# Reading a minibinder's interface with an SCP2 domain

The target is an SCP2 sterol-binding domain-containing protein from a Candidatus Lokiarchaeota archaeon: MDKTGLVDPKARGFAGLIKSIMEPLNENLEFKEKFKTLDRKFLINASNLNHAAFISVNHGILKVESVPNKPESNLKKKMIGWDGYLSMDSQIFLALAMNRISIVGIGIKWLLRKVKMRGILKLLSLLSIFEFLKN

The starting design is an 86-residue minibinder: VAEEFLAKLKAKLEEIKAQGGPGVSRRQFVIIGFQYTDIFIEQVEEKLKGSGLSKKERKEYVSEVADEFFDEVVDIVREVYNAQNQ

Predicted complex (target, then binder):
Amino acid sequence: MDKTGLVDPKARGFAGLIKSIMEPLNENLEFKEKFKTLDRKFLINASNLNHAAFISVNHGILKVESVPNKPESNLKKKMIGWDGYLSMDSQIFLALAMNRISIVGIGIKWLLRKVKMRGILKLLSLLSIFEFLKN
Amino acid sequence: VAEEFLAKLKAKLEEIKAQGGPGVSRRQFVIIGFQYTDIFIEQVEEKLKGSGLSKKERKEYVSEVADEFFDEVVDIVREVYNAQNQ
């Protein structure tokens, strides 16, 4: 479990919306089967807001919690233990959720430094999870 | 200002529920809540431009009010969605 006290199961702010979208996947049998061997933790930070969403997927069970993103050191891998990290303005996340930008568009914003990513290969799993949300 | 947006959000979700019935997904409700939050954040930022606050101070203020707004949006979405599924 979280030894730092930074991870909040209540899922404050932005993370609460992420939790509302994603946690229903725990009742989706196709999701659980596809990701039954996955053990990954992701941190999605809304850089214009106060909280990051900490997403844990452990053998088909998904959990969303929040981490306060101030000070920014709270988001370090050694503090939270994520495998993949994504940081962007909440408006970019909304545009992605509404299918207004593509993976190519995210790559362009990454080159323009509007999106920060770490553990990019690990984030491919997160992208696969997001594909379940598009339908 | 926040209360006005939350009331409009709830009315919009209730309207969509009435039109779509049990077929309206939780994802649709959450996306609409996200859209209203985005508009609220923009209006708060606009109001602060004439305030004399620095860009950093405005960002901090917006972030603080947005946390409470997001929490209330989640509650409204859950309330309307759960009423649909009872």

The site is mostly helical. The target's Phe14, Leu17, Ile18, Ile21, Phe93, Leu94 and Met98 form a hydrophobic patch, bordered by polar residues such as Arg12, Ser20, Asn50, His51 and Gln91. Every structure and outcome here is computed, and none has been confirmed by experiment.

All substitutions are in the binder. Each mutant is made from the best design so far and compared with it, and only improvements are carried forward.

## The hydrophobic patch and its borders

The starting design has no reliable modelled placement on the target, so we cannot assign contacts to Phe34 in its second helix. How would it fare with Phe34Trp? Likely better, and we keep the substitution. The tryptophan lies against the target's Phe14, Leu17, Ile21, Phe93 and Leu94. Its larger ring system plausibly spans enough of the patch to anchor the binder.

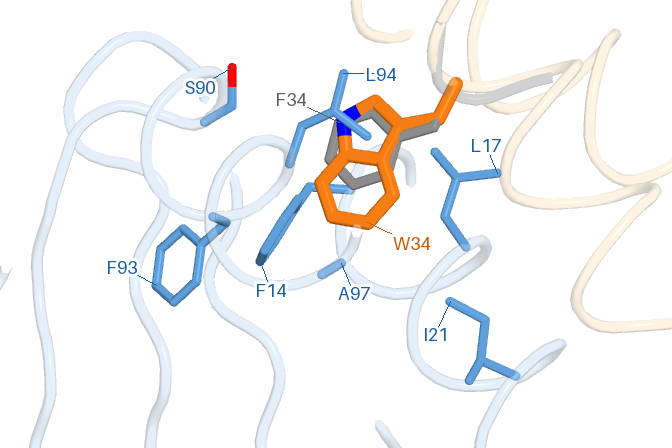
Phe34Trp, with the old side chain in gray, the new one in orange, and target residues including Phe14, Leu17 and Phe93 in blue. Each close-up shows one of several predicted models, with close polar atoms joined by dashes; only those that persist from model to model count as bonds in the text.

Arg27, on the same binder helix, hydrogen-bonds to the backbone of the target's Ala97 and rests on its Leu133. Is Arg27Lys predicted to bind more strongly? No, it appears comparable. Lysine bonds to the backbone of Leu133 instead, so one flexible, positive side chain seems to stand in for another.

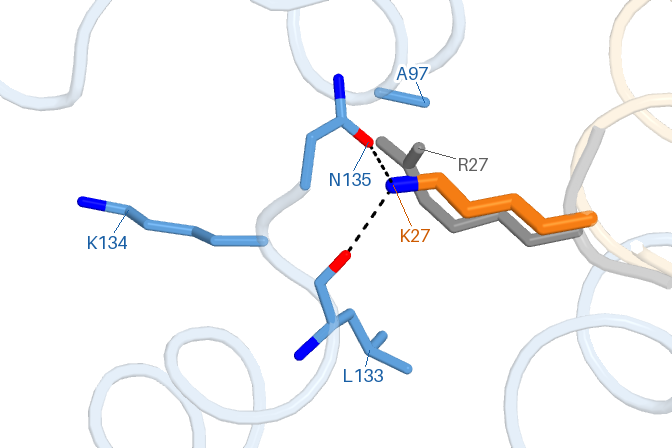
Arg27Lys near the target's Ala97, Leu133 and Lys134.

Glu64, in the binder's third helix, only grazes the target's Asn50. In what direction, if any, would Glu64Asp move predicted binding? It stays put. Aspartate forms a hydrogen bond to Asn50, but such a bond may be worth little more than the bonds to water it replaces.

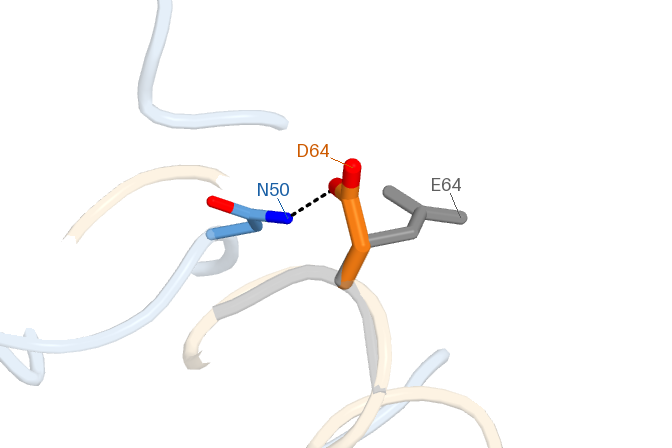
Glu64Asp beside the target's Asn50.

Return to the binder's Trp34, lying on the target's Phe14, Leu17, Ile21, Phe93 and Leu94. Does Trp34Tyr reduce the predicted hold? Yes, greatly. The binder can no longer be placed with confidence. Tyrosine is aromatic too, but it probably covers too little of the patch while bringing a hydroxyl into oily surroundings.

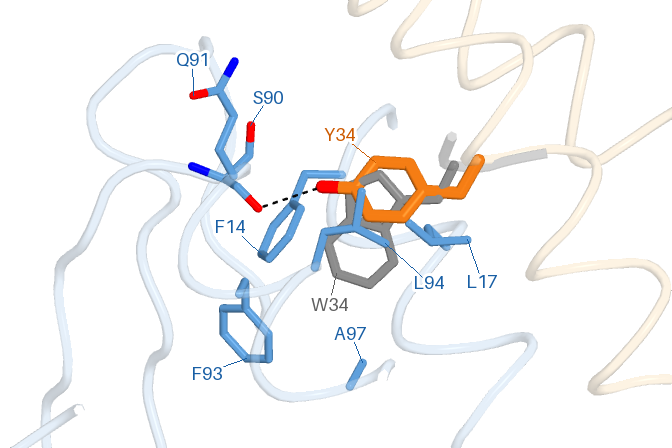
Trp34Tyr among the target's Phe14, Leu17, Phe93 and Leu94.

Glu64Ile puts a hydrocarbon where the binder's glutamate brushes the target's Asn50. Does this mutant lose affinity? No, predicted affinity is preserved. Isoleucine also makes only glancing contact with Asn50, which suggests that the position contributes little.

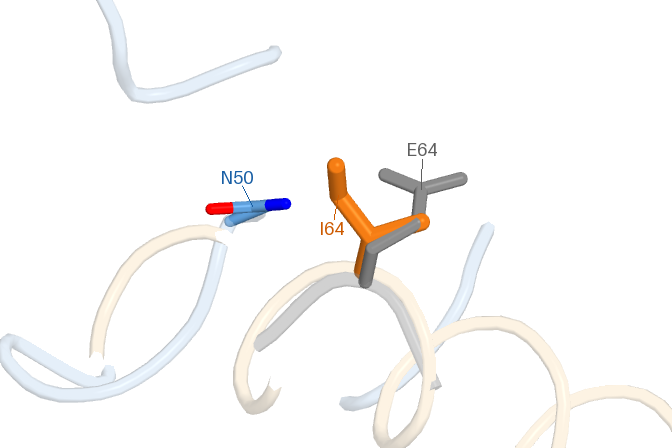
Glu64Ile beside the target's Asn50.

Asp71, in the binder's third helix, forms a salt bridge with the target's Arg12 and a hydrogen bond to its Gly13 backbone. True or false: Asp71Trp would outperform the best design so far? False, it is predicted to do far worse. No dependable arrangement emerges, so there are no new contacts to read. A bulky, rigid ring may not fit so close to the target's loop.

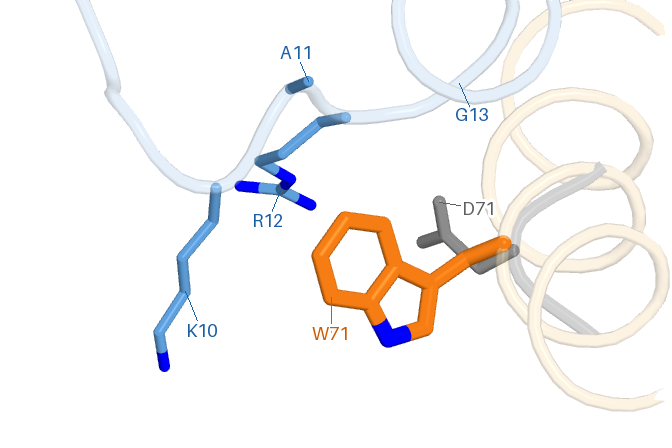
Asp71Trp by the target's Lys10, Ala11, Arg12 and Gly13.

Glu42, in the binder's second helix, just reaches the target's Gln91. Were the binder to carry Glu42Phe, how would it fare? Likely on par with the best design so far. The ring finds no lasting partner on the target, and a hydrophobic group presumably helps only where it has something to cover.

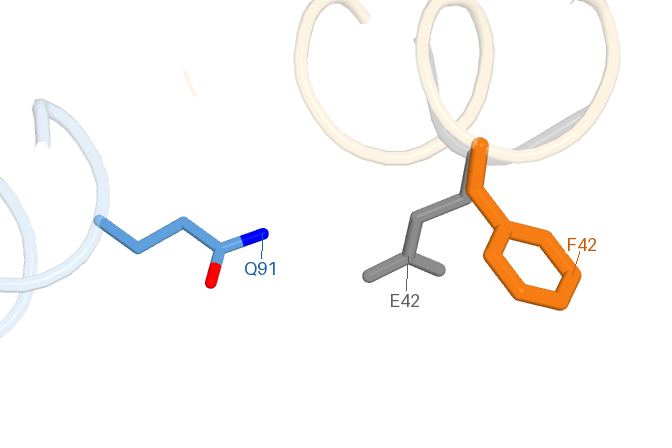
Glu42Phe with the target's Gln91.

Consider the binder's Arg27 again, bonded to the target's Ala97 backbone and touching its Leu133. Is Arg27Phe predicted to bind more strongly? Yes, and it joins Trp34 in the best design so far. The ring settles against the target's Ile21 and Lys134, probably extending the nonpolar interface. Elsewhere, the binder's Arg26 gains a hydrogen bond to the target's Ser20 backbone, its Ile31 meets the target's Leu94, and its Val74 shifts from the target's Gly16 to Ser20.

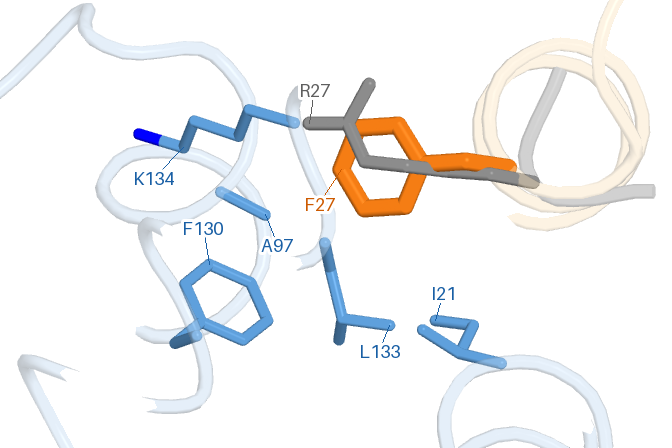
Arg27Phe among the target's Ile21, Phe130, Leu133 and Lys134.

Val74, in the binder's third helix, now rests on the target's Leu17 and Ser20. Which way, if any, would Val74Ala move predicted binding? Downward. Alanine only skims the target's Gly16 and Leu17, and is likely too short to fill the space. A new contact between the binder's Arg26 and the target's Pro24 does not make up for it.

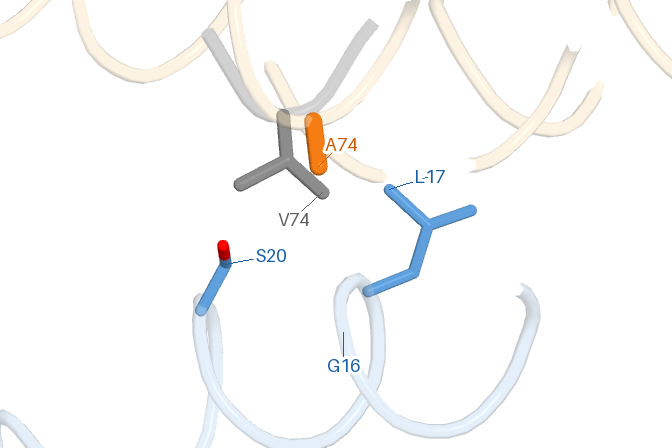
Val74Ala opposite the target's Gly16, Leu17 and Ser20.

Ile31, in the binder's second helix, sits against the target's Leu94 and Met98. Does Ile31Phe loosen the binder's hold? Yes, the predicted hold is reduced. The binder's placement becomes uncertain, so contacts cannot tell us why. One possibility is that the ring crowds a space that suits isoleucine.

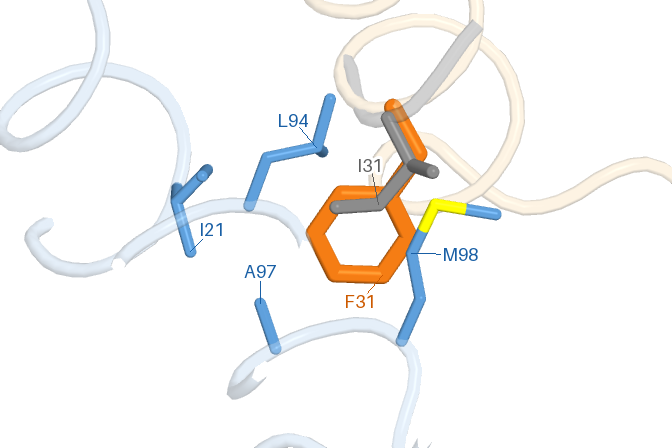
Ile31Phe near the target's Ile21, Leu94, Ala97 and Met98.

## The Leu49 loop and the helical face

Ser63, in the binder's third helix, hydrogen-bonds to the target's Asn50. Does Ser63Ala lose affinity? No, it is predicted to gain affinity, and we carry it forward. Alanine tucks against the target's Leu49, while the binder's Val74 loses touch with the target's Ser20. A small nonpolar contact, together with alanine's preference for helices, may outweigh the hydrogen bond.

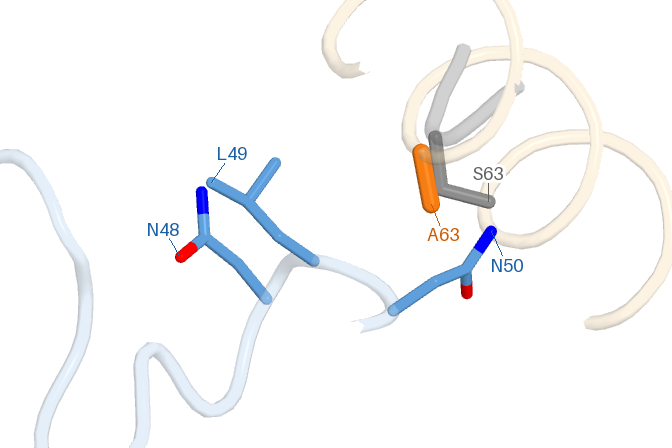
Ser63Ala beside the target's Asn48, Leu49 and Asn50.

The binder's Phe27 currently leans on the target's Ile21. True or false: Phe27Tyr would outperform the best design so far? False, the two are predicted to tie. Tyrosine keeps that contact, reaches the target's Leu133 and hydrogen-bonds to its Ala97 backbone. Losses elsewhere may offset this: the binder's Glu42 gives up a hydrogen bond to the target's Gln91, and its Asp71 the salt bridge to the target's Arg12.

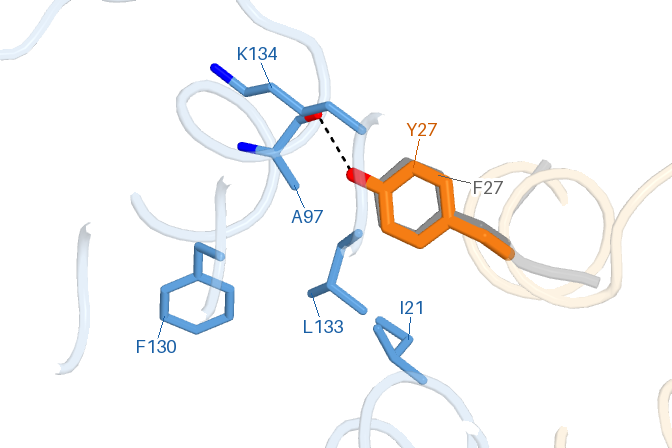
Phe27Tyr among the target's Ile21, Ala97 and Leu133.

The binder's Trp34 still covers the target's Phe14, Leu17, Ile21, Phe93 and Leu94. How would Trp34Thr fare? Likely far worse than the best design so far. Of those partners, threonine retains only Leu94. A short, partly polar side chain apparently leaves most of the patch unfilled.

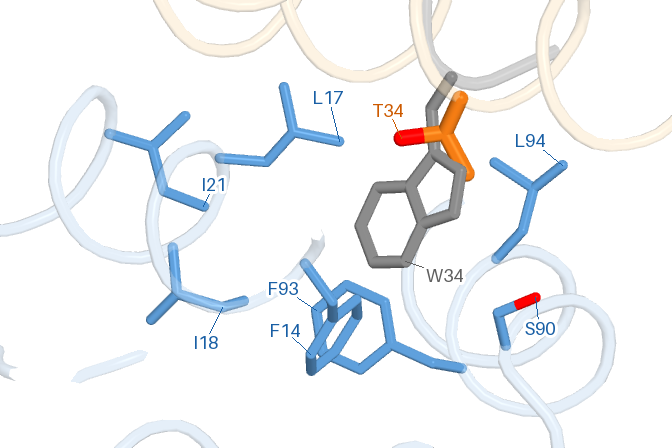
Trp34Thr facing the target's Phe14, Leu17, Ile21, Phe93 and Leu94.

The binder's Asp71 pairs with the target's Arg12 and bonds to its Gly13 backbone. Is Asp71Met predicted to bind more strongly? No, it appears comparable. Methionine lies along both residues, and the binder's Val74 regains the target's Ser20. The charge therefore seems replaceable by flexible packing, which points to shape or bulk as tryptophan's problem here.

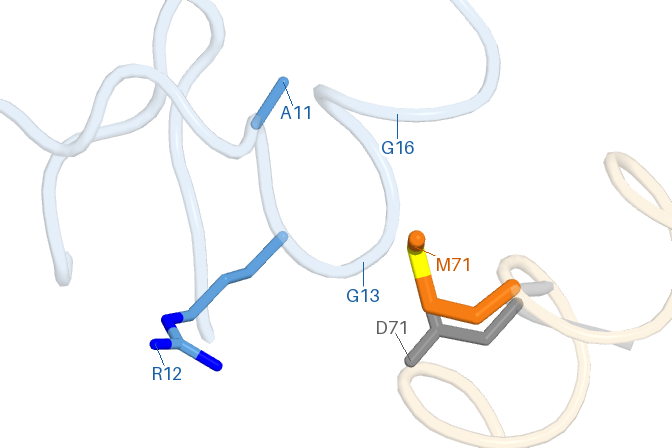
Asp71Met by the target's Arg12, Gly13 and Gly16.

Val30, in the binder's second helix, touches the target's Leu17 and Ile21. In what direction, if any, would Val30His move predicted binding? Upward, and the mutant becomes the best design so far. Histidine keeps both contacts and adds packing and a hydrogen bond with the target's Ser20, which the binder's Val74 also touches again. A ring with polar nitrogens plausibly suits this boundary between oily and polar surface.

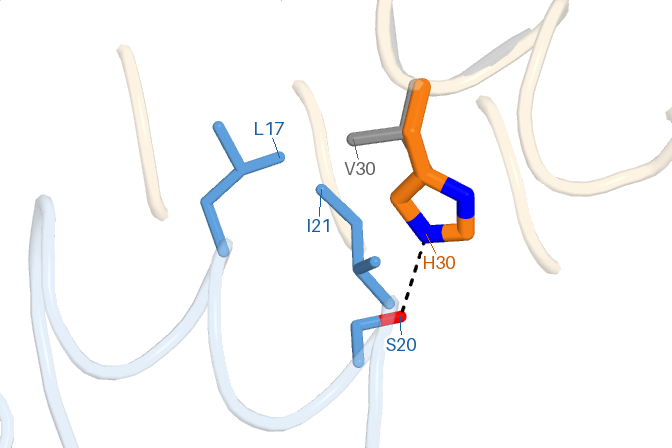
Val30His against the target's Leu17, Ser20 and Ile21.

In this design, the binder's Trp34 contacts the target's Phe14, Leu17, Ile18, Phe93 and Leu94. Does Trp34Met weaken the hold? Yes, the modelled hold is weaker. Methionine keeps Leu17, Phe93 and Leu94 but misses Phe14 and Ile18. The binder's Ile31 also loses the target's Leu94, although its Arg26 gains the target's Pro24. Hydrophobic character seems to be insufficient without tryptophan's breadth.

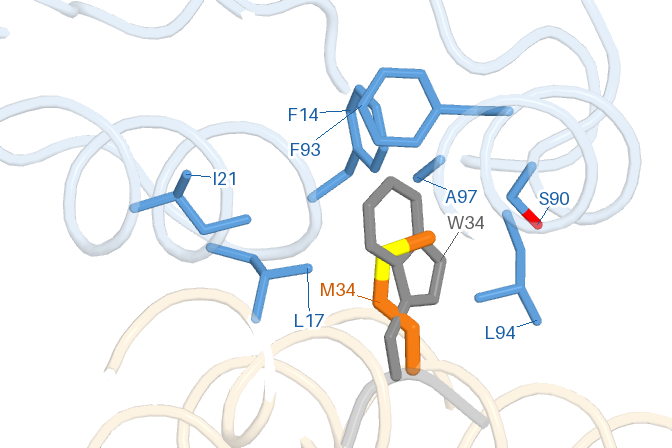
Trp34Met among the target's Phe14, Leu17, Phe93 and Leu94.

## Around His51 and the periphery

Asp67, in the binder's third helix, rests on the target's Gly13 and hydrogen-bonds to its His51. Does Asp67His lose affinity? No, predicted affinity rises, and we keep the substitution. Histidine fits against the target's Arg12, Gly13 and His51. The binder also gains a salt bridge from Glu68 to the target's Arg12, and contacts from Ala63 and Arg26 to the target's Asn50 and Pro24, respectively. The ring probably fills this edge more completely and helps seat its neighbours.

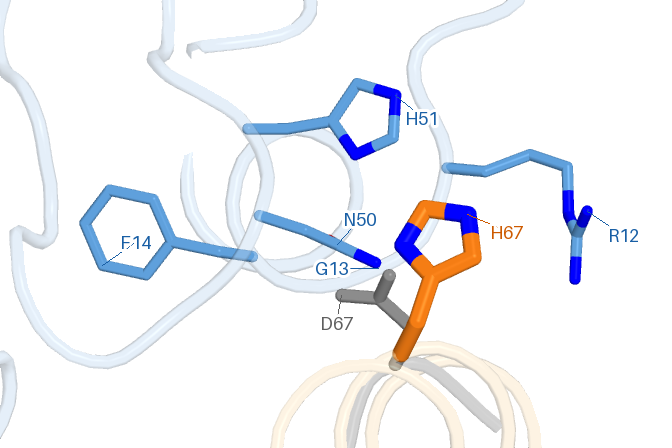
Asp67His near the target's Arg12, Gly13 and His51.

With the binder's His67 lying on the target's Arg12, Gly13 and His51, is it true that His67Asn would do better? No, it is predicted to underperform. Asparagine hydrogen-bonds to the Gly13 backbone and to His51, but lacks the ring's packing. Since aspartate also trails histidine, surface coverage seems to matter more here than hydrogen bonding.

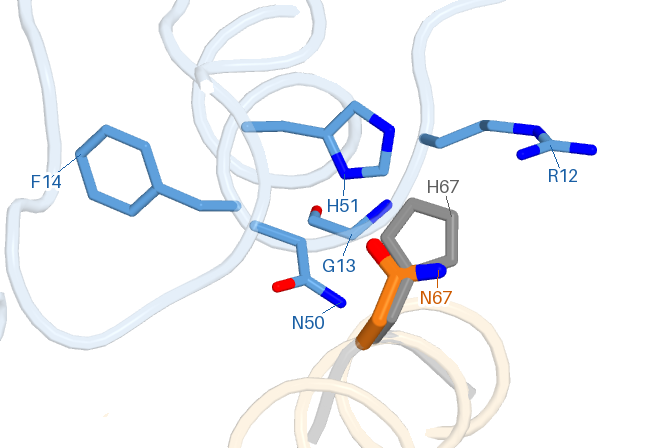
His67Asn near the target's Arg12, Gly13 and His51.

Phe40, in the binder's second helix, has no consistent contact with the target. How would Phe40Leu fare? Likely on par with the best design so far. Leucine makes no lasting contact either, which probably explains the tie. A hydrogen bond appears between the binder's Glu64 and the target's Asn50, without evident benefit.

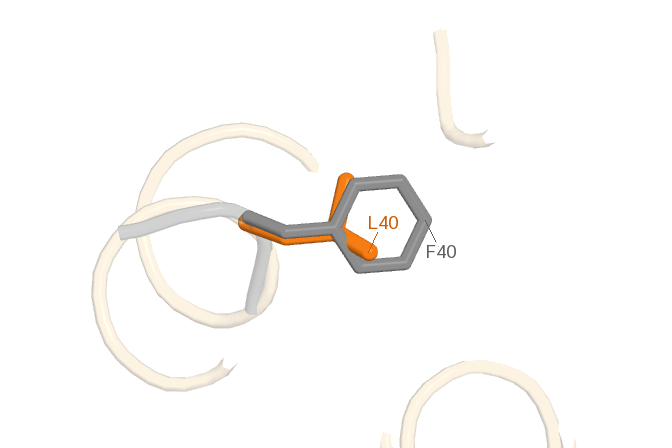
Phe40Leu, with no target residue close enough to be drawn.

## The whole interface

The best design overall carries Arg27Phe+Val30His+Phe34Trp+Ser63Ala+Asp67His. It is predicted to bind far better than the starting design, and its interface is modelled with confidence.

Its sequence is: VAEEFLAKLKAKLEEIKAQGGPGVSRFQFHIIGWQYTDIFIEQVEEKLKGSGLSKKERKEYVAEVAHEFFDEVVDIVREVYNAQNQ

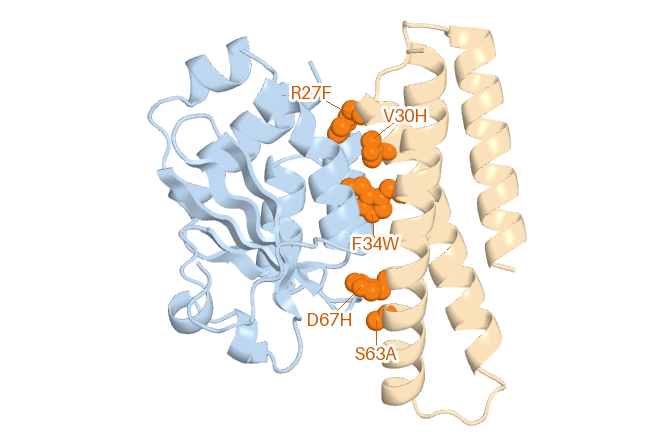
The final complex, with the target in pale blue, the binder in pale orange, and side chains that differ from the start as orange spheres.

What, then, does this target want from a binder? On the binder's second helix, the predictions favor tryptophan at 34 to span the hydrophobic patch. Around it they favor phenylalanine or tyrosine at 27, isoleucine at 31, and histidine at 30, where the patch meets the target's Ser20.

On the third helix, they favor alanine at 63, histidine at 67 and valine over alanine at 74, while 71 accepts aspartate or methionine. In the final model, the binder's Phe70 also covers the patch, and its Arg26 and Arg78 form salt bridges with the target's Glu23, though no mutant tests these residues. The substitutions tried at binder positions 40, 42 and 64 make little difference.

The predictions argue against smaller side chains at 34 and 74, against phenylalanine at 31 and tryptophan at 71, and against trading packing for hydrogen bonds at 63 and 67.